# Tuning a nanobody against a DUF6876 protein

The target is a bacterial DUF6876 domain-containing protein: MKGHKMHLEIQDLSQFTGTQYWYKNSLFPGYTYTDGVKYVATQANAYWLMDAILSHQLIPKVKRELFQQWTLTLTENSAAVLVCDDGNDNVVMQIHIAFTDFPLSEIKMYLTNKVLLLPSEY

The starting nanobody, numbered sequentially like the target: EVQLVESGGGLVQAGGSLRLFCAASGFTLGNDLVAWLRQAPGKRREWVALILGGGLKIYADSVKDRFTISRDNAKNTVSLQMNSLKPEDTAIYFCARTDQNGEALWGQGTQVTVSS

A model of the two together, with the target as the first chain:
């Protein structure tokens, strides 16, 4: 299997100020994602992150939040924490990720109206 | 060539148990997200259970506490233990993962039939 080289810098995300296309998620086709999210997923081999966020929509307390802020933060030993909050600092869910090679120490995505997008695209 | 192959389906009486297996060939599952879905005749495909990288597990409410998803990296498989089966669990069960291009890779499915 040919892997993608992970080349993602935080300044690369600022170019995404809106989206030209909306892409359907293959496993969760009721949801779409933006050009910026697609860029992150492809450059960081991070479709797993999108899948993690969208799979948690199967949980009622997450699904009922109309605006969701998802933050992945790297921790020690290549671990991470993935946190969903309501955009007002009220934590809805926190998930421990045992291992990730995500190339940035932190990334934030919004989920609203069944669209996953970068904050710069909001 | 990469593929997922489901096995372990069959006919079982209500209240019984089955164990499904999803085997990867041509690639290593590792910590990939693997999902089990099912589709009953005339119904939409629905999520059943999934296992994330690092072993975090999520279940649909309809199967919570009856089904258990597990990963066996030594055998390059994910399994679904199904206990206390009900007729409404009758379906074709599929496993799936997302490839590096964002495309779903599906198995062919295995039939589970739960008789009363």
């Amino acid at each position: 299997m040919k892997g993608h080289k992970m080349h993602l810098e935080i300044q690369d995300l600022s170019q995404f100020t809106g989206t030209q296309y909306w892409y359907k998620n293959s496993l969760f086709p009721g949801y779409t994602y933006t050009d910026g999210v697609k860029y992150v997923a492809t450059q960081a081999n991070a479709y797993w992150l999108m899948d993690a966020i969208l799979s948690h929509q199967l949980i009622p307390k997450v699904k009922r939040e109309l605006f969701q802020q998802w933050t992945l933060t790297l921790t020690e030993n290549s671990a991470a924490v993935l946190v969903c909050d309501d955009g007002n600092d009220n934590v809805v869910m926190q998930i421990h990720i045992a291992f990730t090679d995500f190339p940035l120490s932190e990334i934030k995505m919004y989920l609203t109206n069944k669209v996953l997008l970068l904050p710069s695209e909001y | 060539e990469v593929q997922l192959v489901e096995s372990g389906g069959g006919l079982v009486q209500a209240g019984g148990s089955l164990r499904l297996f999803c085997a990867a060939s041509g690639f290593t599952l590792g910590n990939d997200l693997v999902a089990w879905l099912r589709q009953a005749p005339g119904k939409r495909r629905e999520w059943v259970a999934l296992i994330l990288g690092g072993g975090l597990k999520i279940y649909a409410d309809s199967v919570k506490d009856r089904f258990t998803i597990s990963r066996d990296n030594a055998k390059n498989t994910v399994s679904l233990q199904m206990n206390s089966l009900k007729p409404e669990d009758t379906a074709i069960y599929f496993c799936a993962r997302t490839d590096q291009n964002g495309e779903a890779l599906w198995g062919q499915g295995t039939q589970v039939t739960v008789s009363s």

All structures and effects described here are model predictions, and none has been checked in the lab.

## Step 1: L52I+G54A+T98G

The combination L52I+G54A+T98G is expected to help. In CDR2, I52 keeps leucine's contact with target A52 and adds W48 and D51, while A54 makes no lasting contact. In CDR3, glycine gives up threonine's packing on target Y47 and its hydrogen bond to D51.

The nanobody also shifts, bringing its L56 against target A52 and its Q100 against Y47. A smaller residue at 98 may permit this, but the three effects cannot be separated. All three substitutions carry forward.

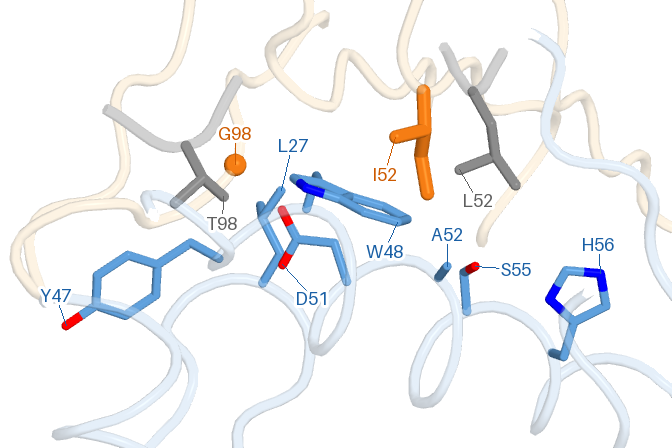
L52I and T98G near target Y47, W48, D51 and A52, with old side chains gray, new ones orange and target residues blue. Throughout, dashed lines are the polar contacts of just the one model drawn; the text follows the consensus of the predictions, so the two can differ.

## Step 2: A104Y

A104Y comes out far behind the best design so far in the prediction. The CDR3 alanine rests against target S26 and L27, and with tyrosine there the nanobody has no reliable placement. The ring may not fit so close to this target loop.

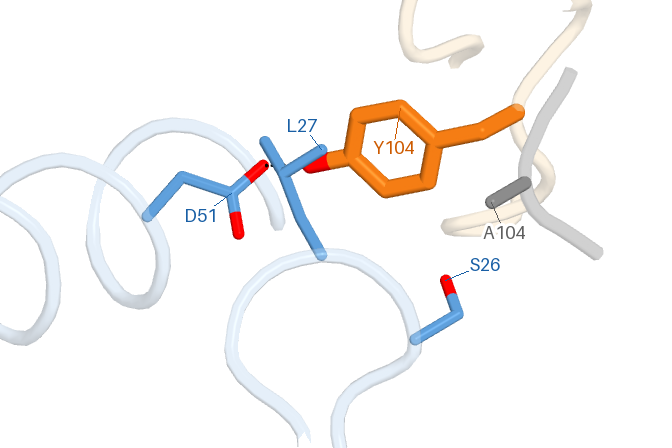
A104Y with target S26, L27 and D51.

## Step 3: L56Y+I58V

Together, L56Y+I58V are expected to hurt. In CDR2, Y56 trades leucine's contact with target A52 for I95 and adds a hydrogen bond to H56. The shorter V58 still touches target H56 but no longer reaches S55. Binder L33 and I52 also lose contacts, so lost packing may outweigh the new bond.

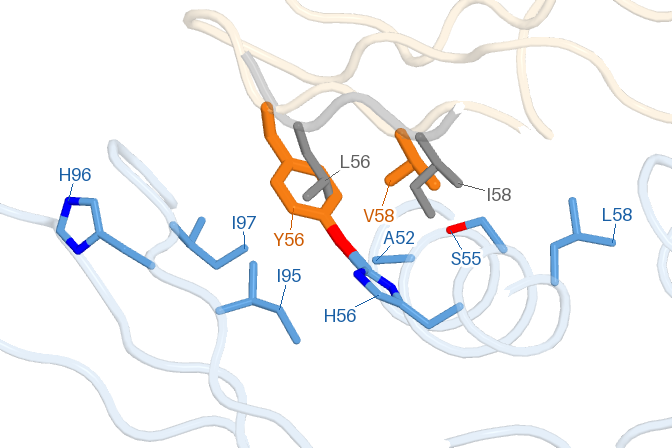
L56Y and I58V near target A52, S55, H56 and I95.

## Step 4: L56E+N101Y

L56E+N101Y comes out ahead in the prediction. Glutamate, a good hydrogen-bond acceptor, bonds to target H56 and lies against it and I95. In CDR3, where asparagine had no consistent partner, Y101 lays its ring against target H4 and N45.

Binder L50 and I58 gain hydrophobic contacts too, although I52 loses its hold on target D51 and A52. Either substitution could be responsible for the gain, and both are kept.

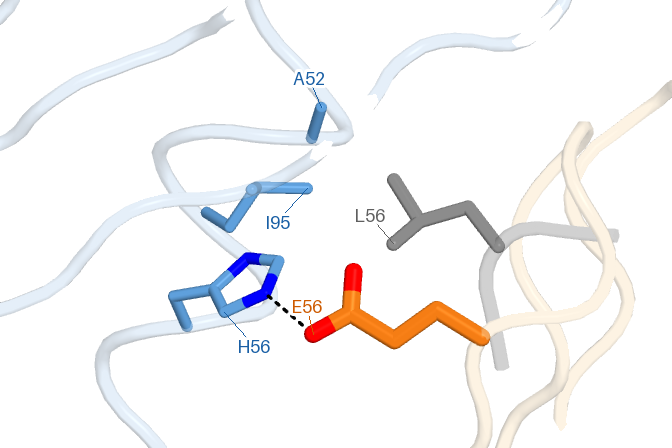
L56E beside target A52, H56 and I95.

## Step 5: G98I+A104S

G98I+A104S is expected to reduce affinity sharply, and no dependable pose emerges. G98 only grazes target L27 and D51, while A104 sits against S26 and L27. A branched side chain may crowd the first spot, or a hydroxyl may suit the second poorly.

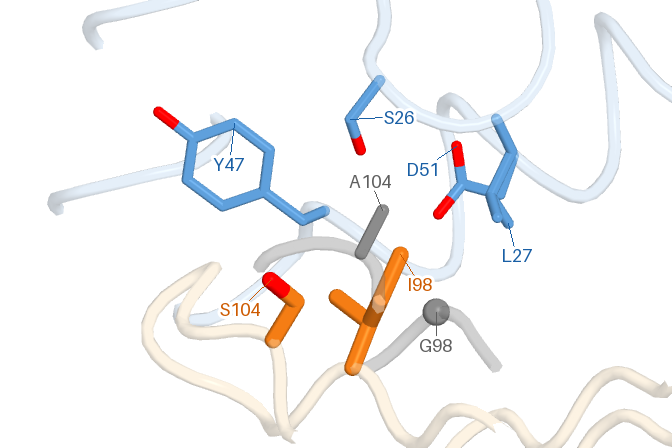
G98I and A104S near target S26, L27 and D51.

## Step 6: R97Y

The prediction puts R97Y behind. Both side chains merely brush target L27 from CDR3, and the nanobody's framework W47 loses its packing on that leucine. The contacts at 97 itself do not explain the result.

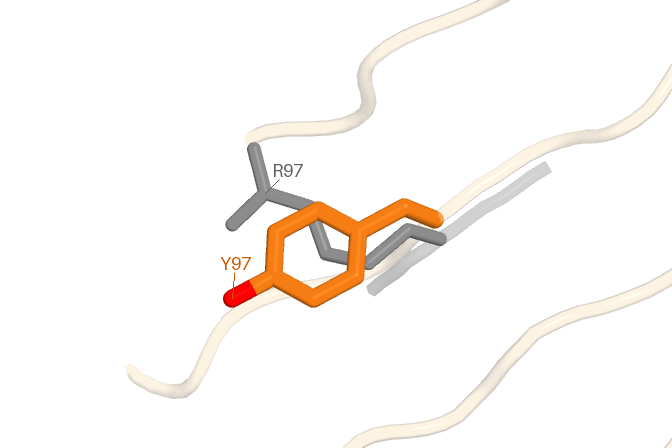
R97Y, with no target residue close enough to be drawn.

## Step 7: Y101Q

Y101Q is expected to hurt. Tyrosine's contacts with target H4 and N45 give way to a faint touch on Y47. Binder Q100 also leaves N45, and L50 leaves target F28 and L58, although D99 and I52 gain contacts. This single substitution suggests that the broad ring at 101 helps seat CDR3.

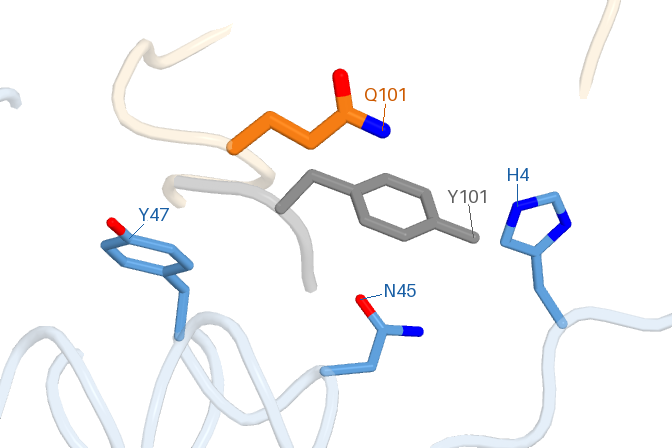
Y101Q with target H4, N45 and Y47.

## Step 8: I52D+G98Q+A104S

With I52D+G98Q+A104S, the design falls far behind in the prediction and has no trustworthy pose. I52 had only skimmed target S55 and H56, but aspartate puts a negative charge in the vicinity of target D51. Filling the space at 98 and changing A104 beside target L27 are equally plausible causes.

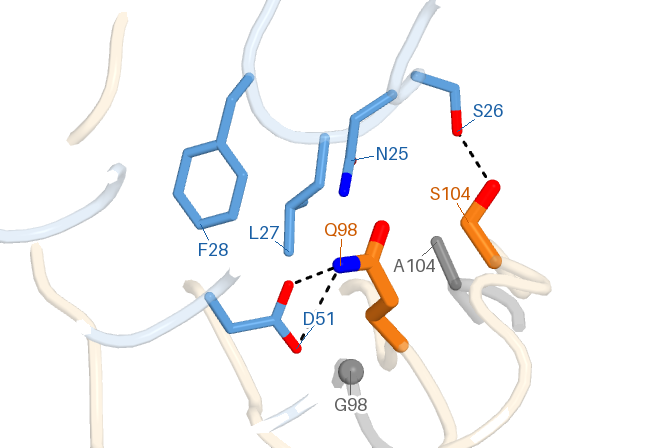
G98Q and A104S near target S26, L27, F28 and D51.

## Step 9: I52L

I52L, a return to the starting residue, is expected to enhance affinity. Isoleucine has made only glancing contacts since step 4, whereas leucine settles against target A52. Branching one carbon farther from the backbone seems to suit this helix surface better. A substitution accepted in a group can be worth revisiting, and L52 joins the best design so far.

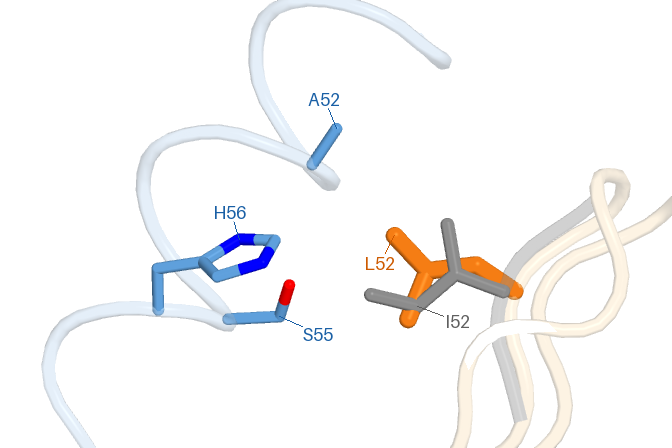
I52L beside target A52, S55 and H56.

## Step 10: Q100R

Q100R comes out behind in the prediction. Glutamine lies against target N45 and forms a backbone-to-backbone hydrogen bond with Y47, but arginine finds no stable partner. Binder Y101 also loses N45, and D99, despite new contacts, brings its negative charge close to target D51. CDR3 appears to settle less favorably.

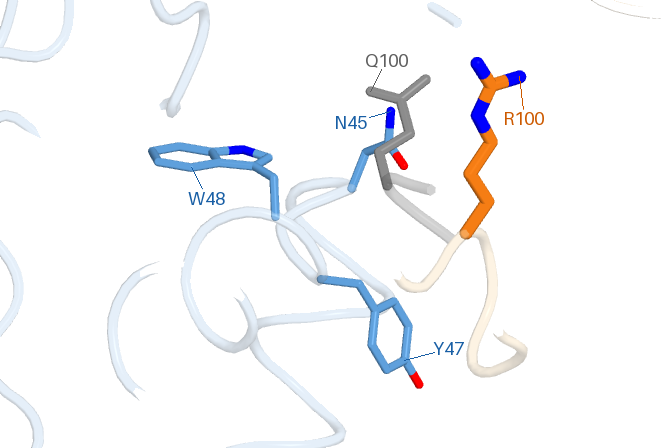
Q100R with target N45, Y47 and W48.

## Step 11: A96G+Y101L

A96G+Y101L is expected to hurt considerably. Glycine loses alanine's light touch on target L27. Y101, by now resting on target K2, G3 and N45, becomes a leucine that hardly reaches Y47, and neighboring Q100 loses its packing and backbone bond. This echoes step 7, though a more flexible backbone at 96 could contribute.

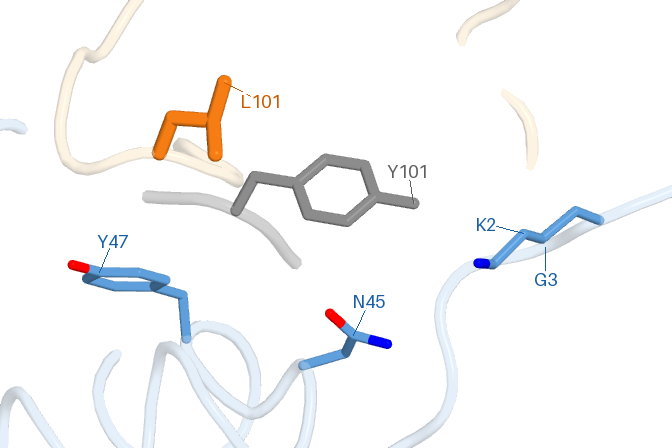
Y101L with target K2, G3, N45 and Y47.

## Step 12: A96I+G102R

The pair A96I+G102R lands far behind in the prediction. I96 makes a fuller hydrophobic contact with target L27, but R102 loses glycine's backbone hydrogen bond to S26 and only grazes S26 and Y47. Binder L52, E56 and Q100 all shed contacts. The loop may need glycine's freedom at 102, though neither substitution is tested alone.

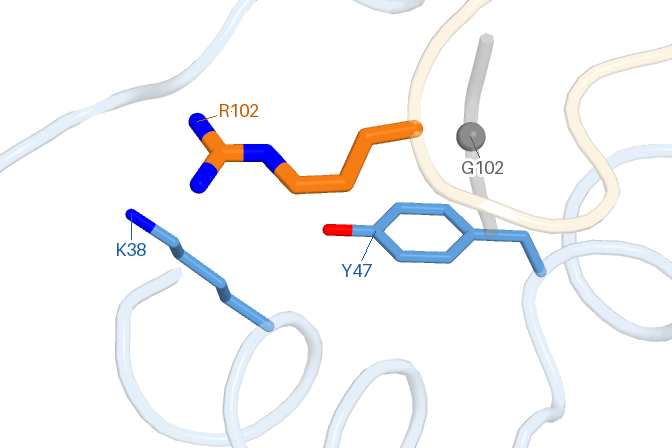
G102R near target K38 and Y47.

## Step 13: I58N+Y101Q

I58N+Y101Q is expected to reduce affinity substantially. Isoleucine spans target S55, H56, L58 and I59, while the polar asparagine retains only I59. Q101 again gives up the tyrosine's packing, and Q100 loses its backbone bond to target Y47. The drop exceeds that of Y101Q alone on an earlier design, which hints that the hydrophobic side chain at 58 matters too.

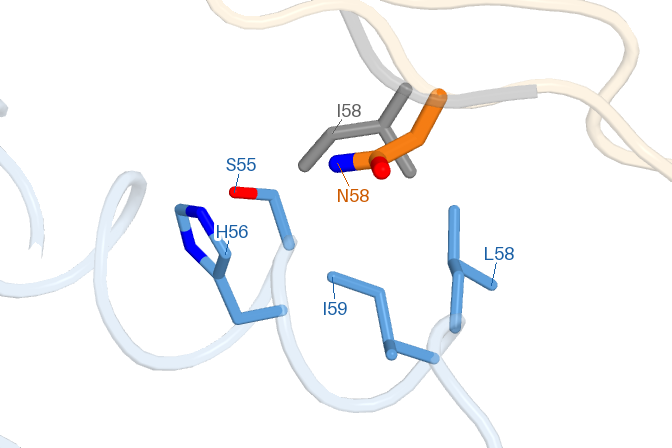
I58N beside target S55, H56, L58 and I59.

## Step 14: G98K

G98K ends up far behind in the prediction. Where glycine hardly touched anything, lysine forms a salt bridge with target D51, hydrogen-bonds to N25 and lies against L27. Yet binder G102 loses its bond to target S26, and A104 comes away from S26 and L27. The long side chain seems to make its own contacts by displacing the rest of the loop.

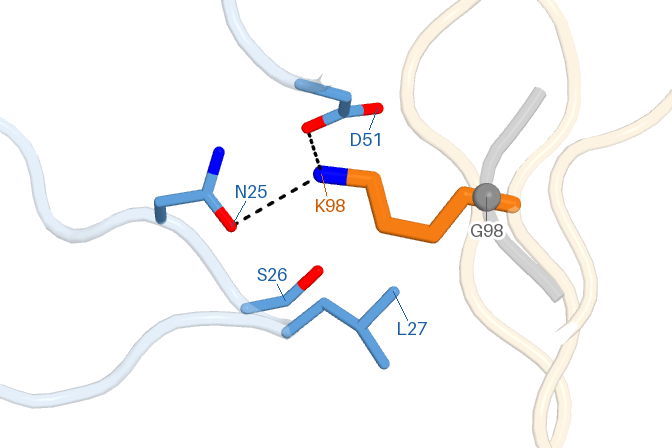
G98K among target N25, S26, L27 and D51.

## Step 15: A96Y+Q100R

A96Y+Q100R is expected to enhance affinity. Y96 packs against target L27, which alanine only brushed, and framework L37 joins it. R100 keeps glutamine's contact with target N45 and the backbone bond to Y47. It adds hydrogen bonds to the backbones of N45 and A46, plus a salt bridge to target D101. Some contacts go, including binder G102's bond to S26.

Since Q100R alone came out behind, Y96 may position the loop so that arginine reaches these partners. A96Y is never tried alone, so its share is uncertain. Both substitutions carry forward.

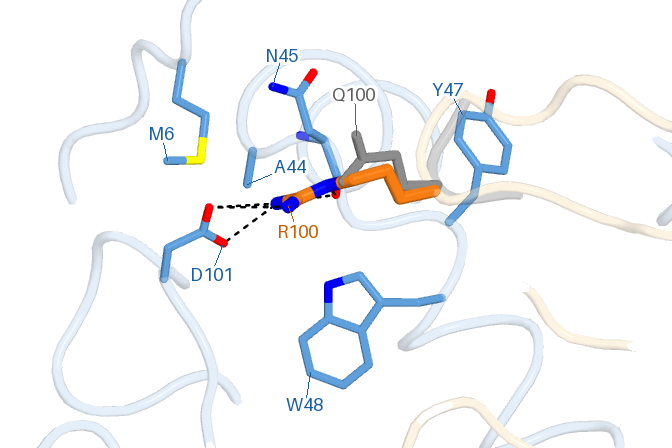
Q100R near target N45, Y47 and D101.

## Step 16: A35Q+R100Y+A104N

A35Q+R100Y+A104N is expected to hurt badly, leaving the binding pose unresolved. Tyrosine cannot supply arginine's salt bridge to target D101. Meanwhile, A35 in CDR1 and A104, which lightly touch target L27 and S26 respectively, become larger and polar. Any of these could unsettle the complex.

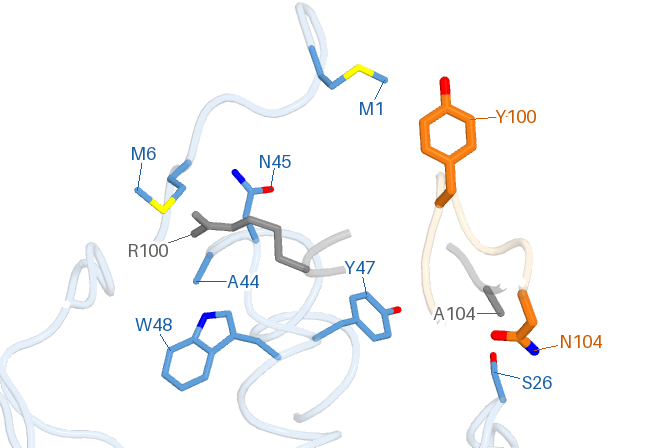
R100Y and A104N laid onto the earlier design's pose, near target S26, N45 and Y47.

## Step 17: Y101R+G102N

The prediction places Y101R+G102N far behind. R101 only skims target N45 and Y47, losing tyrosine's packing on H4 and N45. N102 gains a hydrogen bond to target Y33, and Y96 gains one to the backbone of L27. However, binder R100 loses its grip on target N45 and A46, suggesting that it depends on its neighbors in the loop.

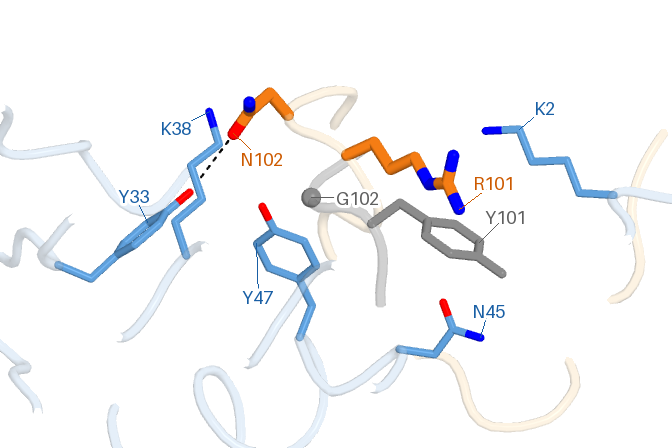
Y101R and G102N near target Y33, N45 and Y47, with the old binder laid onto the new pose.

## Step 18: D99R

D99R is expected to reduce affinity steeply. The aspartate has only marginal contact with target Y47, yet with arginine the model finds no convincing pose. The contacts offer no explanation, though D99 may help shape CDR3.

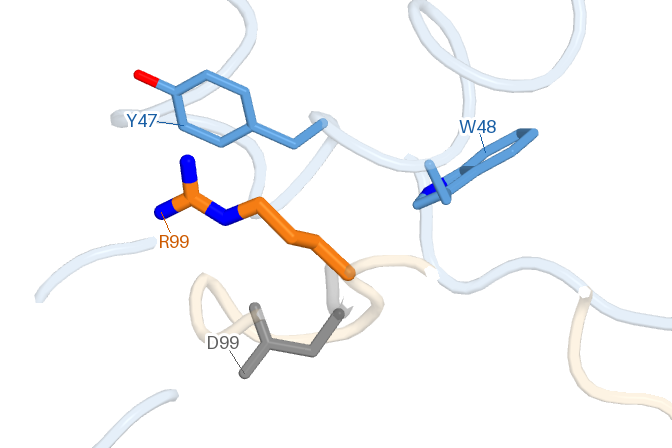
D99R near target Y47 and W48.

## Step 19: L52W

L52W comes out behind in the prediction. Tryptophan keeps the contact with target A52 and extends to H56 and I95. Touching more residues brings no benefit here, perhaps because the rigid ring fits the helix less comfortably than leucine.

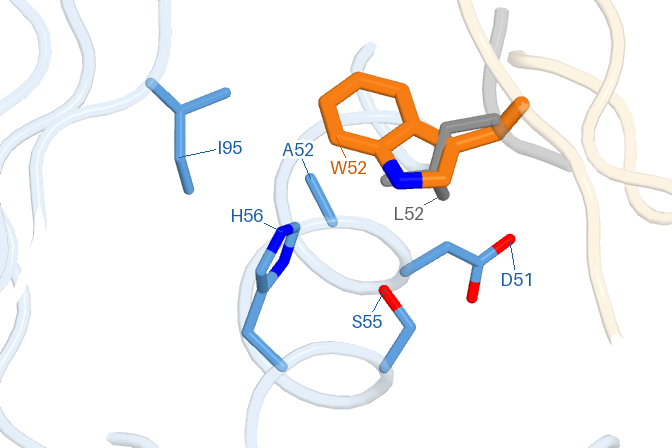
L52W beside target A52, H56 and I95.

## What this target wants from a binder

The best design overall comes from step 15 and carries G54A+L56E+A96Y+T98G+Q100R+N101Y. It comes out far ahead of the start in the prediction, with a confidently modelled interface.

Its sequence is: EVQLVESGGGLVQAGGSLRLFCAASGFTLGNDLVAWLRQAPGKRREWVALILGAGEKIYADSVKDRFTISRDNAKNTVSLQMNSLKPEDTAIYFCYRGDRYGEALWGQGTQVTVSS

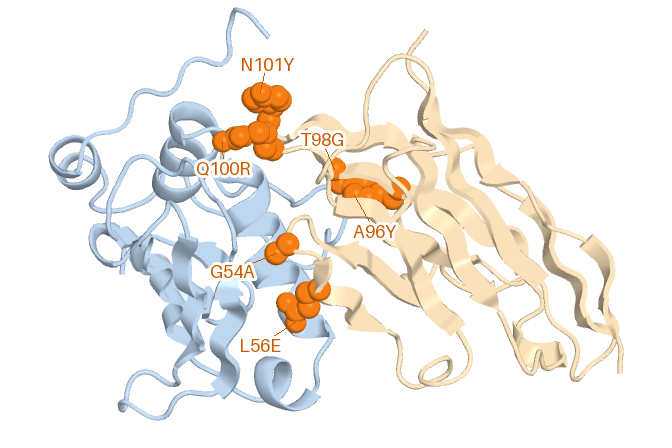
The final complex, with the target pale blue, the binder pale orange and side chains that differ from the start as orange spheres.

The predictions favor hydrophobic cover for target L27, supplied by binder L33, L37 and Y96. Along the target helix around A52 to L58, they favor binder W47, L50, L52 and I58, with E56 hydrogen-bonding to target H56. At binder position 52, leucine is preferred to isoleucine or tryptophan.

In CDR3, they favor tyrosine at 101 against target H4 and N45. Arginine at 100 bonds to the target backbone from N45 to Y47 and pairs with target D101, but it comes out ahead only alongside Y96.

The predictions argue against replacing Y101, reversing the charge at D99, or enlarging G98 or A104. Keeping G102 and A35 also looks prudent, although they were only changed in combinations. Above all, they disfavor a new salt bridge or hydrogen bond that comes at the cost of the loop's existing fit.